# Designing a nanobody against a RelE/ParE family toxin

The target is a type II toxin-antitoxin system RelE/ParE family toxin from an unclassified Mesorhizobium.

Target sequence: MRLVWTTSAKQDLGEIVTYIWYDSPSAAKRIRERVEKTTRYLRSQPYMGRVGELPDTREAFVPPSYRIVYRISDGTVSILRVLHTSRQWPPGPDAPADESS

Starting nanobody, numbered sequentially rather than by an antibody scheme: QVQLQESGGGSVQAGGSLKLSCAASGRTSSRNSIGWFRQAPGQDREFVATIFWSGRTYYADSVKGRFTISRDNAKNTGYLQMNSLKPEDTAVYYCAAHRNDWGSIEPRYQYWGQGTQVTVSS

All structures and outcomes here are computed predictions, not laboratory measurements.

## 1. Tyr58Trp/Trp102Leu/Glu106Val

Q: Is Tyr58Trp/Trp102Leu/Glu106Val in the binder beneficial, detrimental or neutral?

A: Strongly detrimental, by prediction. In the starting binder, Tyr58 hydrogen-bonds to target Asp23 and the Tyr22 backbone, Trp102 rests against target Trp5, Lys10 and Leu13, and Glu106 lies against target Trp21. The variant cannot be placed reliably, so its contacts are unknown. The starting design remains the reference, the best design so far.

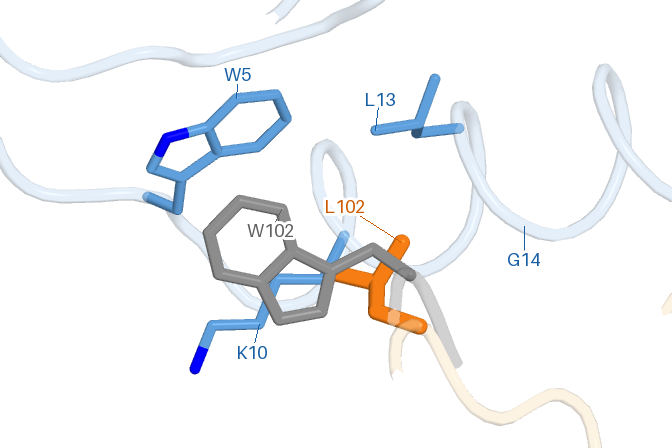
Trp102Leu near target Trp5, Lys10 and Leu13, with the old side chain gray, the new one orange and target residues blue. Only one of the repeated predictions is pictured each time, with dashes for its possible hydrogen bonds; the text goes by what most predictions agree on, which may be fewer bonds.

## 2. Tyr58Asp/Ile105Val

Q: Does Tyr58Asp/Ile105Val hurt binding?

A: Yes, predicted binding falls sharply, and no dependable pose emerges. Aspartate would replace the Tyr58 ring with a negative charge near target Asp23. Valine shortens a side chain that meets target Val17, Trp21, Lys29 and Arg32. Either could matter, and neither is kept.

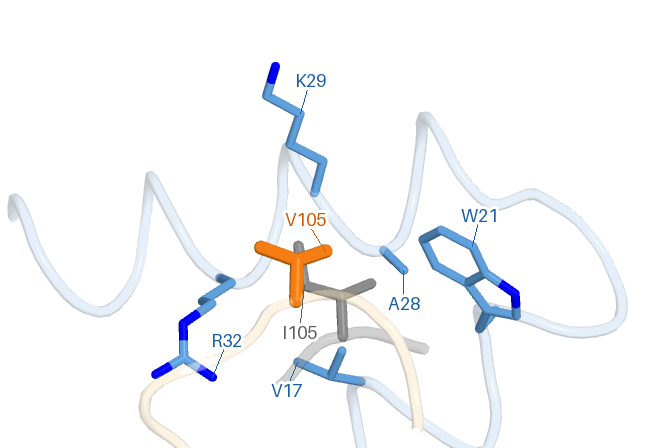
Ile105Val beside target Val17, Trp21, Lys29 and Arg32.

## 3. Thr28Ile/Arg56Ser/Pro107Lys

Q: Is Thr28Ile/Arg56Ser/Pro107Lys worth synthesizing for tighter binding?

A: No, it is expected to bind far worse. Binder Thr28 has no stable contact, Arg56 leans on target Tyr19, and Pro107 nestles among target Thr18, Trp21 and Tyr22. A long, charged lysine may fit that niche poorly, though the variant's placement is uncertain. The reference stands.

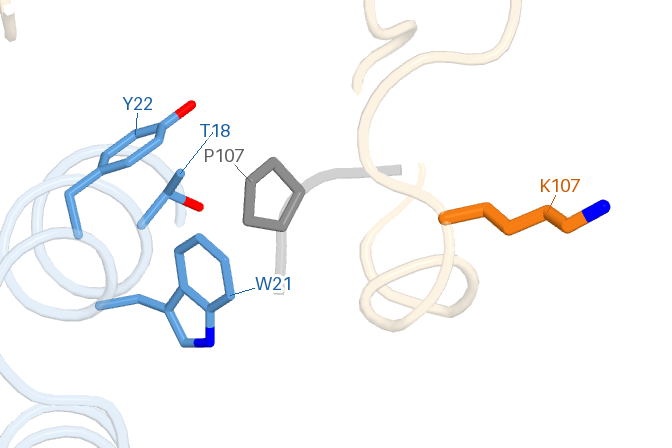
Pro107Lys, overlaid on the reference pose, with target Thr18, Trp21 and Tyr22.

## 4. Ile105Arg/Glu106Gly

Q: How would Ile105Arg/Glu106Gly change the interaction?

A: It is predicted to weaken it greatly, so both mutations are dropped. Arginine would bring positive charge toward target Lys29 and Arg32, while glycine removes the side chain next to target Trp21 and may loosen the binder's CDR3 loop. Without a trustworthy pose, these remain inferences.

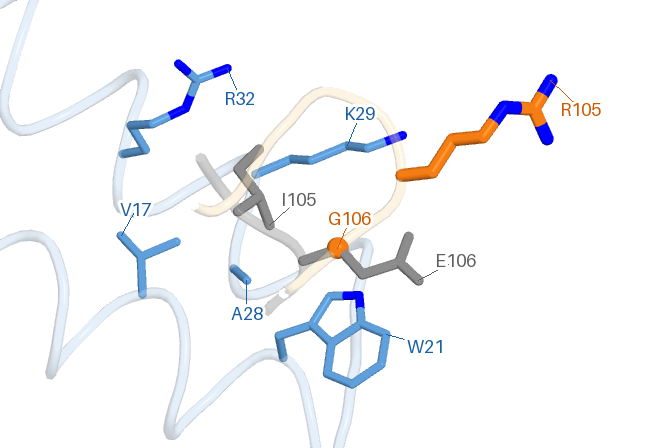
Ile105Arg/Glu106Gly, overlaid on the reference pose, with target Val17, Trp21, Lys29 and Arg32.

## 5. Asn100Arg/Ile105Phe

Q: What binding outcome is expected for Asn100Arg/Ile105Phe?

A: Severe impairment is expected, and the reference stays. Binder Asn100 contacts target Glu15, a plausible partner for arginine, but phenylalanine may be too bulky for the site beside target Val17 and Trp21. No settled pose is available to check either idea.

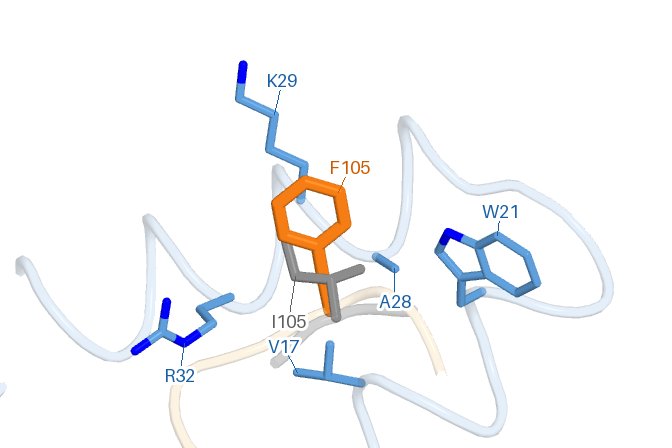
Ile105Phe among target Val17, Trp21, Lys29 and Arg32.

## 6. His98Phe/Gly103Glu/Pro107Lys

Q: Would His98Phe/Gly103Glu/Pro107Lys hurt the binder's grip?

A: Yes, the modelled grip is much weaker and the pose unclear. Binder His98 and Gly103 only graze target Thr18 and Arg32, respectively. Losing the well-packed Pro107 is again a suspect, although it is not tested alone. Nothing carries forward.

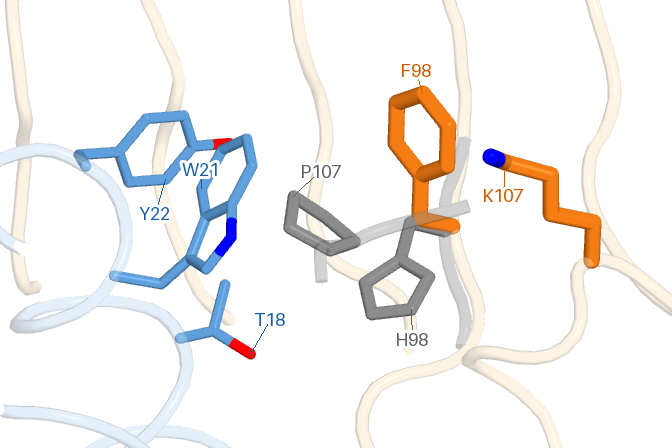
His98Phe/Pro107Lys, overlaid on the reference pose, with target Thr18, Trp21 and Tyr22.

## 7. Arg31Thr/Ser54Gly/Pro107Leu

Q: Which label fits Arg31Thr/Ser54Gly/Pro107Leu: beneficial, detrimental or neutral?

A: Detrimental, by a wide predicted margin. Binder Arg31 contacts target Gln11, and Ser54 hydrogen-bonds to target Glu15 through both its backbone and a hydroxyl that glycine lacks. Leucine keeps position 107 nonpolar but gives up proline's rigidity. The variant has no reliable placement and is set aside.

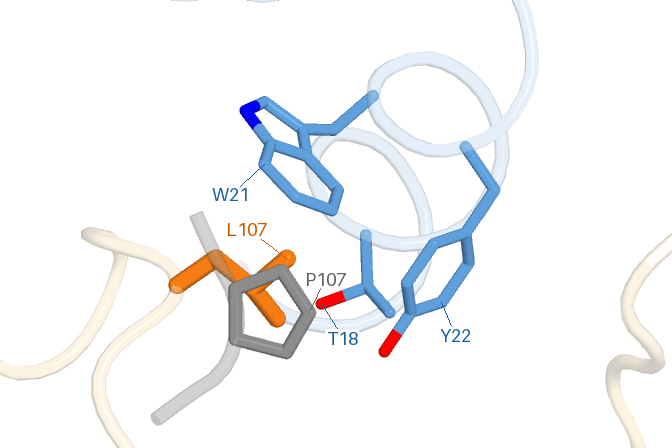
Pro107Leu beside target Thr18, Trp21 and Tyr22.

## 8. Trp102Phe/Gly103Asp

Q: Does Trp102Phe/Gly103Asp hurt binding?

A: No, it is predicted to help, and this variant becomes the reference. Phe102 keeps the contacts with target Trp5, Lys10 and Leu13 and adds a backbone hydrogen bond to target Arg32. Asp103, like the glycine before it, only brushes that arginine.

Nearby, binder Ser104 now meets target Gly14, and Ile105 gains a backbone hydrogen bond to target Thr18 while losing touch with Trp21 and Lys29. The loop seems to reseat, which either mutation could cause.

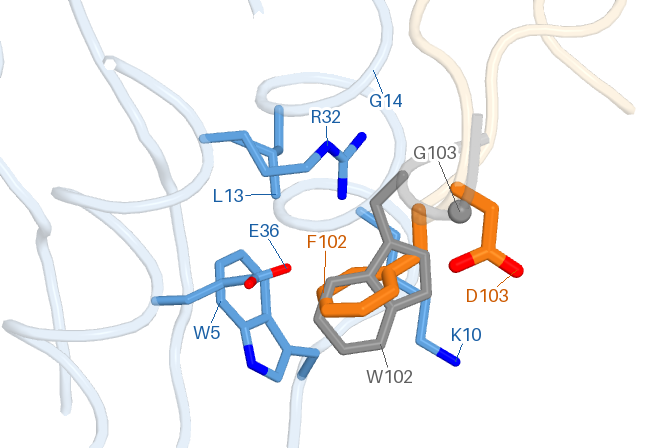
Trp102Phe/Gly103Asp with target Trp5, Lys10, Leu13, Gly14 and Arg32.

## 9. Ser54Asn/Ile105His

Q: Is Ser54Asn/Ile105His worth making if the goal is tighter binding?

A: No, its computed binding is far worse, and it is discarded. Asparagine may disturb Ser54's hydrogen bonds to target Glu15, and histidine's ring may fit badly where Ile105 meets target Val17 and Arg32. The pose is too uncertain to tell.

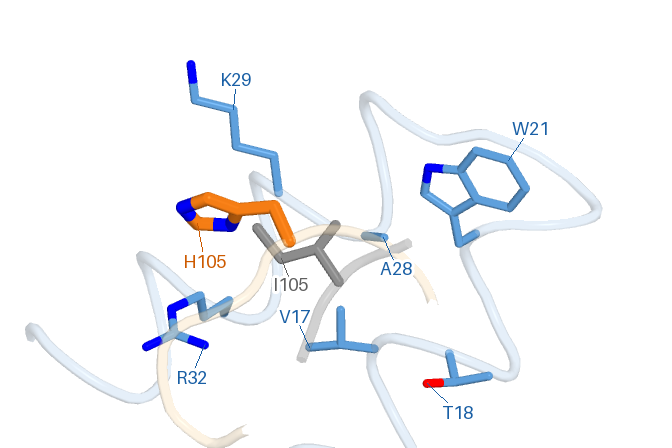
Ile105His near target Val17, Thr18, Lys29 and Arg32.

## 10. Arg99Glu/Asn100Val/Ile105Glu

Q: How would Arg99Glu/Asn100Val/Ile105Glu change the interaction?

A: It would strengthen it, according to the prediction, and all three mutations join the reference. Glu105 keeps the contact with target Val17 and the backbone bond to Thr18, leaves Arg32, and forms a salt bridge with Lys29. Val100 lies against target Gly14 and Glu15 as asparagine did, and binder position 99 has no lasting contact before or after. The new charge pair is a plausible cause, but it is not isolated.

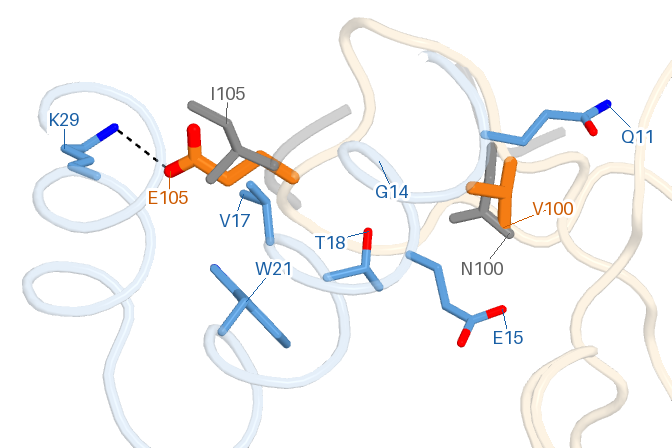
Asn100Val/Ile105Glu with target Gly14, Glu15, Val17, Thr18 and Lys29.

## 11. Thr28Trp/Phe102Leu

Q: How is Thr28Trp/Phe102Leu expected to bind relative to the reference?

A: Far worse, in the model, with no convincing pose. Leucine lacks the flat ring that Phe102 sets against target Trp5, Lys10 and Leu13, and it also appears in variant 1. Binder Thr28 has no regular partner, but a bulky tryptophan there could still contribute. Neither mutation is kept.

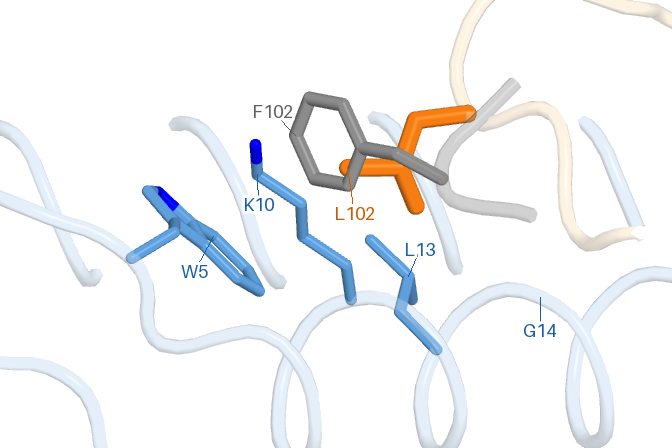
Phe102Leu beside target Trp5, Lys10, Leu13 and Gly14.

## 12. Thr28Ser

Q: Would Thr28Ser hurt the binder's grip?

A: No, predicted binding holds about steady. Neither residue at this CDR1 position engages the target consistently, so the lost methyl group probably matters little. The reference keeps Thr28.

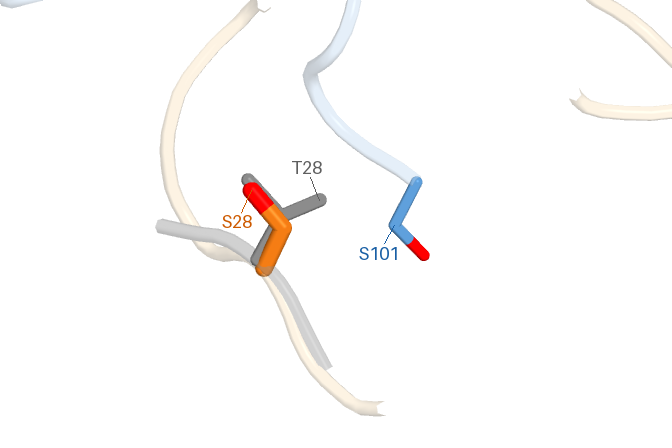
Thr28Ser shown with target Ser101.

## 13. Arg56Lys

Q: Is Arg56Lys beneficial, detrimental or neutral?

A: Neutral, by prediction. Binder Arg56 forms a salt bridge with target Glu15 and rests on Tyr19, but also sits near the target's like-charged Arg87. Lysine keeps only the Tyr19 contact, so lost attraction and relieved repulsion may roughly cancel. Arg56 stays.

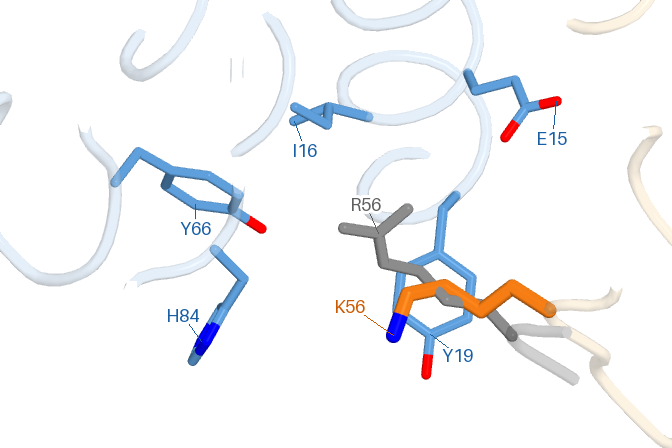
Arg56Lys near target Glu15, Ile16 and Tyr19.

## 14. Ser29His/Tyr58Trp

Q: Does Ser29His/Tyr58Trp hurt binding?

A: Yes, predicted binding is weaker, and the reference is unchanged. Binder position 29 skims target Gln11 either way. Trp58 spreads over target Tyr19 and Asp23 as well as Tyr22, but hydrogen-bonds to the backbone of Tyr19 instead of Tyr22. Meanwhile, binder Glu105 loses its salt bridge to target Lys29. The larger ring may shift the binder, gaining local contact at a cost elsewhere.

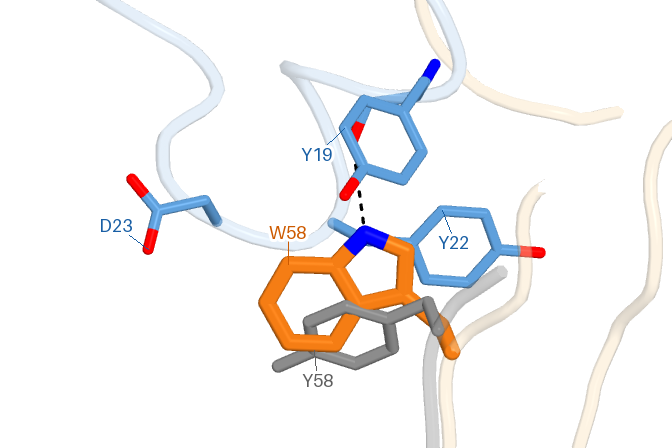
Tyr58Trp with target Tyr19, Tyr22 and Asp23.

## 15. Phe102Tyr

Q: Is Phe102Tyr worth synthesizing for tighter binding?

A: Yes, likely so: predicted binding improves, and Tyr102 enters the reference. It preserves the packing against target Trp5, Lys10 and Leu13 and the backbone bond to Arg32, and adds a hydrogen bond to target Glu36. Since a hydroxyl is the only chemical difference, that bond is the likeliest explanation.

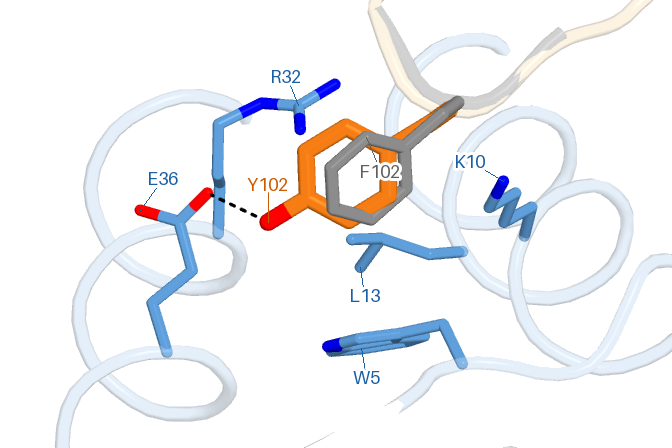
Phe102Tyr with target Trp5, Lys10, Leu13, Arg32 and Glu36.

## 16. Tyr102Trp/Glu105Ile

Q: How would Tyr102Trp/Glu105Ile change the interaction?

A: Restoring these starting residues greatly weakens the modelled interaction, so neither is kept. Trp102 retains target Lys10 and the backbone bond to Arg32 but loses Trp5, Leu13 and Glu36. Ile105 retains target Val17 and Thr18 but loses Trp21 and the Lys29 salt bridge. Binder Val100 also parts from target Gln11. Tryptophan packs more fully in the starting design, suggesting that its fit depends on the surrounding loop.

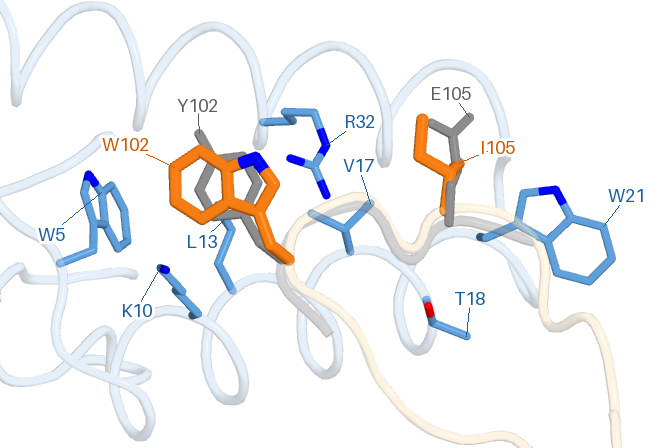
Tyr102Trp/Glu105Ile near target Trp5, Lys10, Leu13, Val17, Trp21 and Arg32.

## 17. Phe52Pro/Thr57Ile

Q: What binding outcome is expected for Phe52Pro/Thr57Ile?

A: Predicted binding is heavily impaired, with no clear pose, and the reference stands. Binder Phe52 spans target Glu15, Thr18, Tyr19 and Tyr22, whereas Thr57 hardly reaches Tyr19. Proline would remove that ring and could distort CDR2, making it the likelier cause.

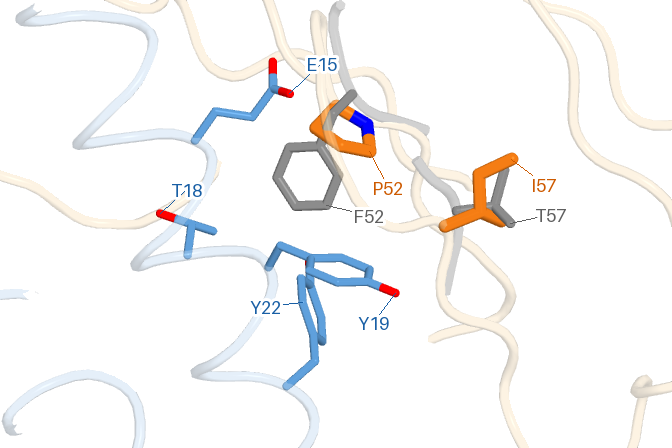
Phe52Pro/Thr57Ile, overlaid on the reference pose, with target Glu15, Thr18, Tyr19 and Tyr22.

## What this target wants from a binder

The best design is variant 15, carrying Arg99Glu/Asn100Val/Trp102Tyr/Gly103Asp/Ile105Glu, all in CDR3. It is predicted to be far better than the start, with a confidently modelled interface.

Final sequence: QVQLQESGGGSVQAGGSLKLSCAASGRTSSRNSIGWFRQAPGQDREFVATIFWSGRTYYADSVKGRFTISRDNAKNTGYLQMNSLKPEDTAVYYCAAHEVDYDSEEPRYQYWGQGTQVTVSS

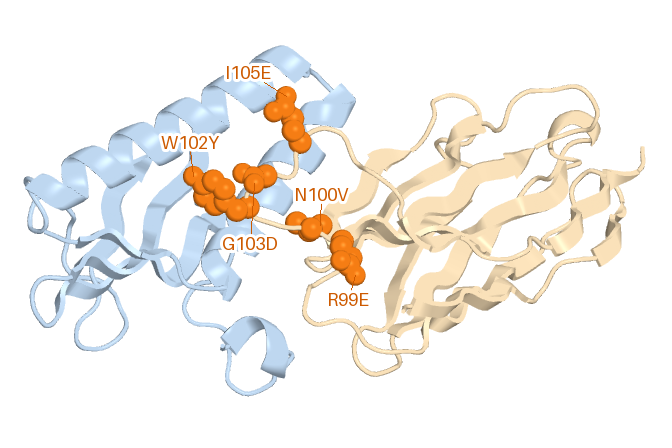
The final complex, with the target pale blue, the binder pale orange and side chains that differ from the start as orange spheres.

The predictions favor CDR3 side chains that combine packing with a matched polar contact. At binder position 102, tyrosine covers target Trp5, Lys10 and Leu13 while reaching Glu36. At 105, glutamate lies along target Val17 and Trp21 and pairs with Lys29. Backbone hydrogen bonds to target Thr18 and Arg32 further secure the loop.

They also favor preserving the binder's rings around target Tyr22: Phe47, Phe52, Tyr58, Pro107 and Tyr109. Target Glu15 takes hydrogen bonds from binder Ser54 and the Trp53 backbone, plus a salt bridge from Arg56, while binder Arg31 engages target Gln11 and Asp12. Serine at binder position 28 and lysine at 56 appear tolerated.

The predictions argue against leucine at binder position 102, arginine or ring-shaped side chains at 105, restoring Trp102 and Ile105 together, and replacing Phe52, Ser54, Tyr58 or Pro107. Each of these warnings comes from combined mutations, so it marks a risk rather than an isolated effect.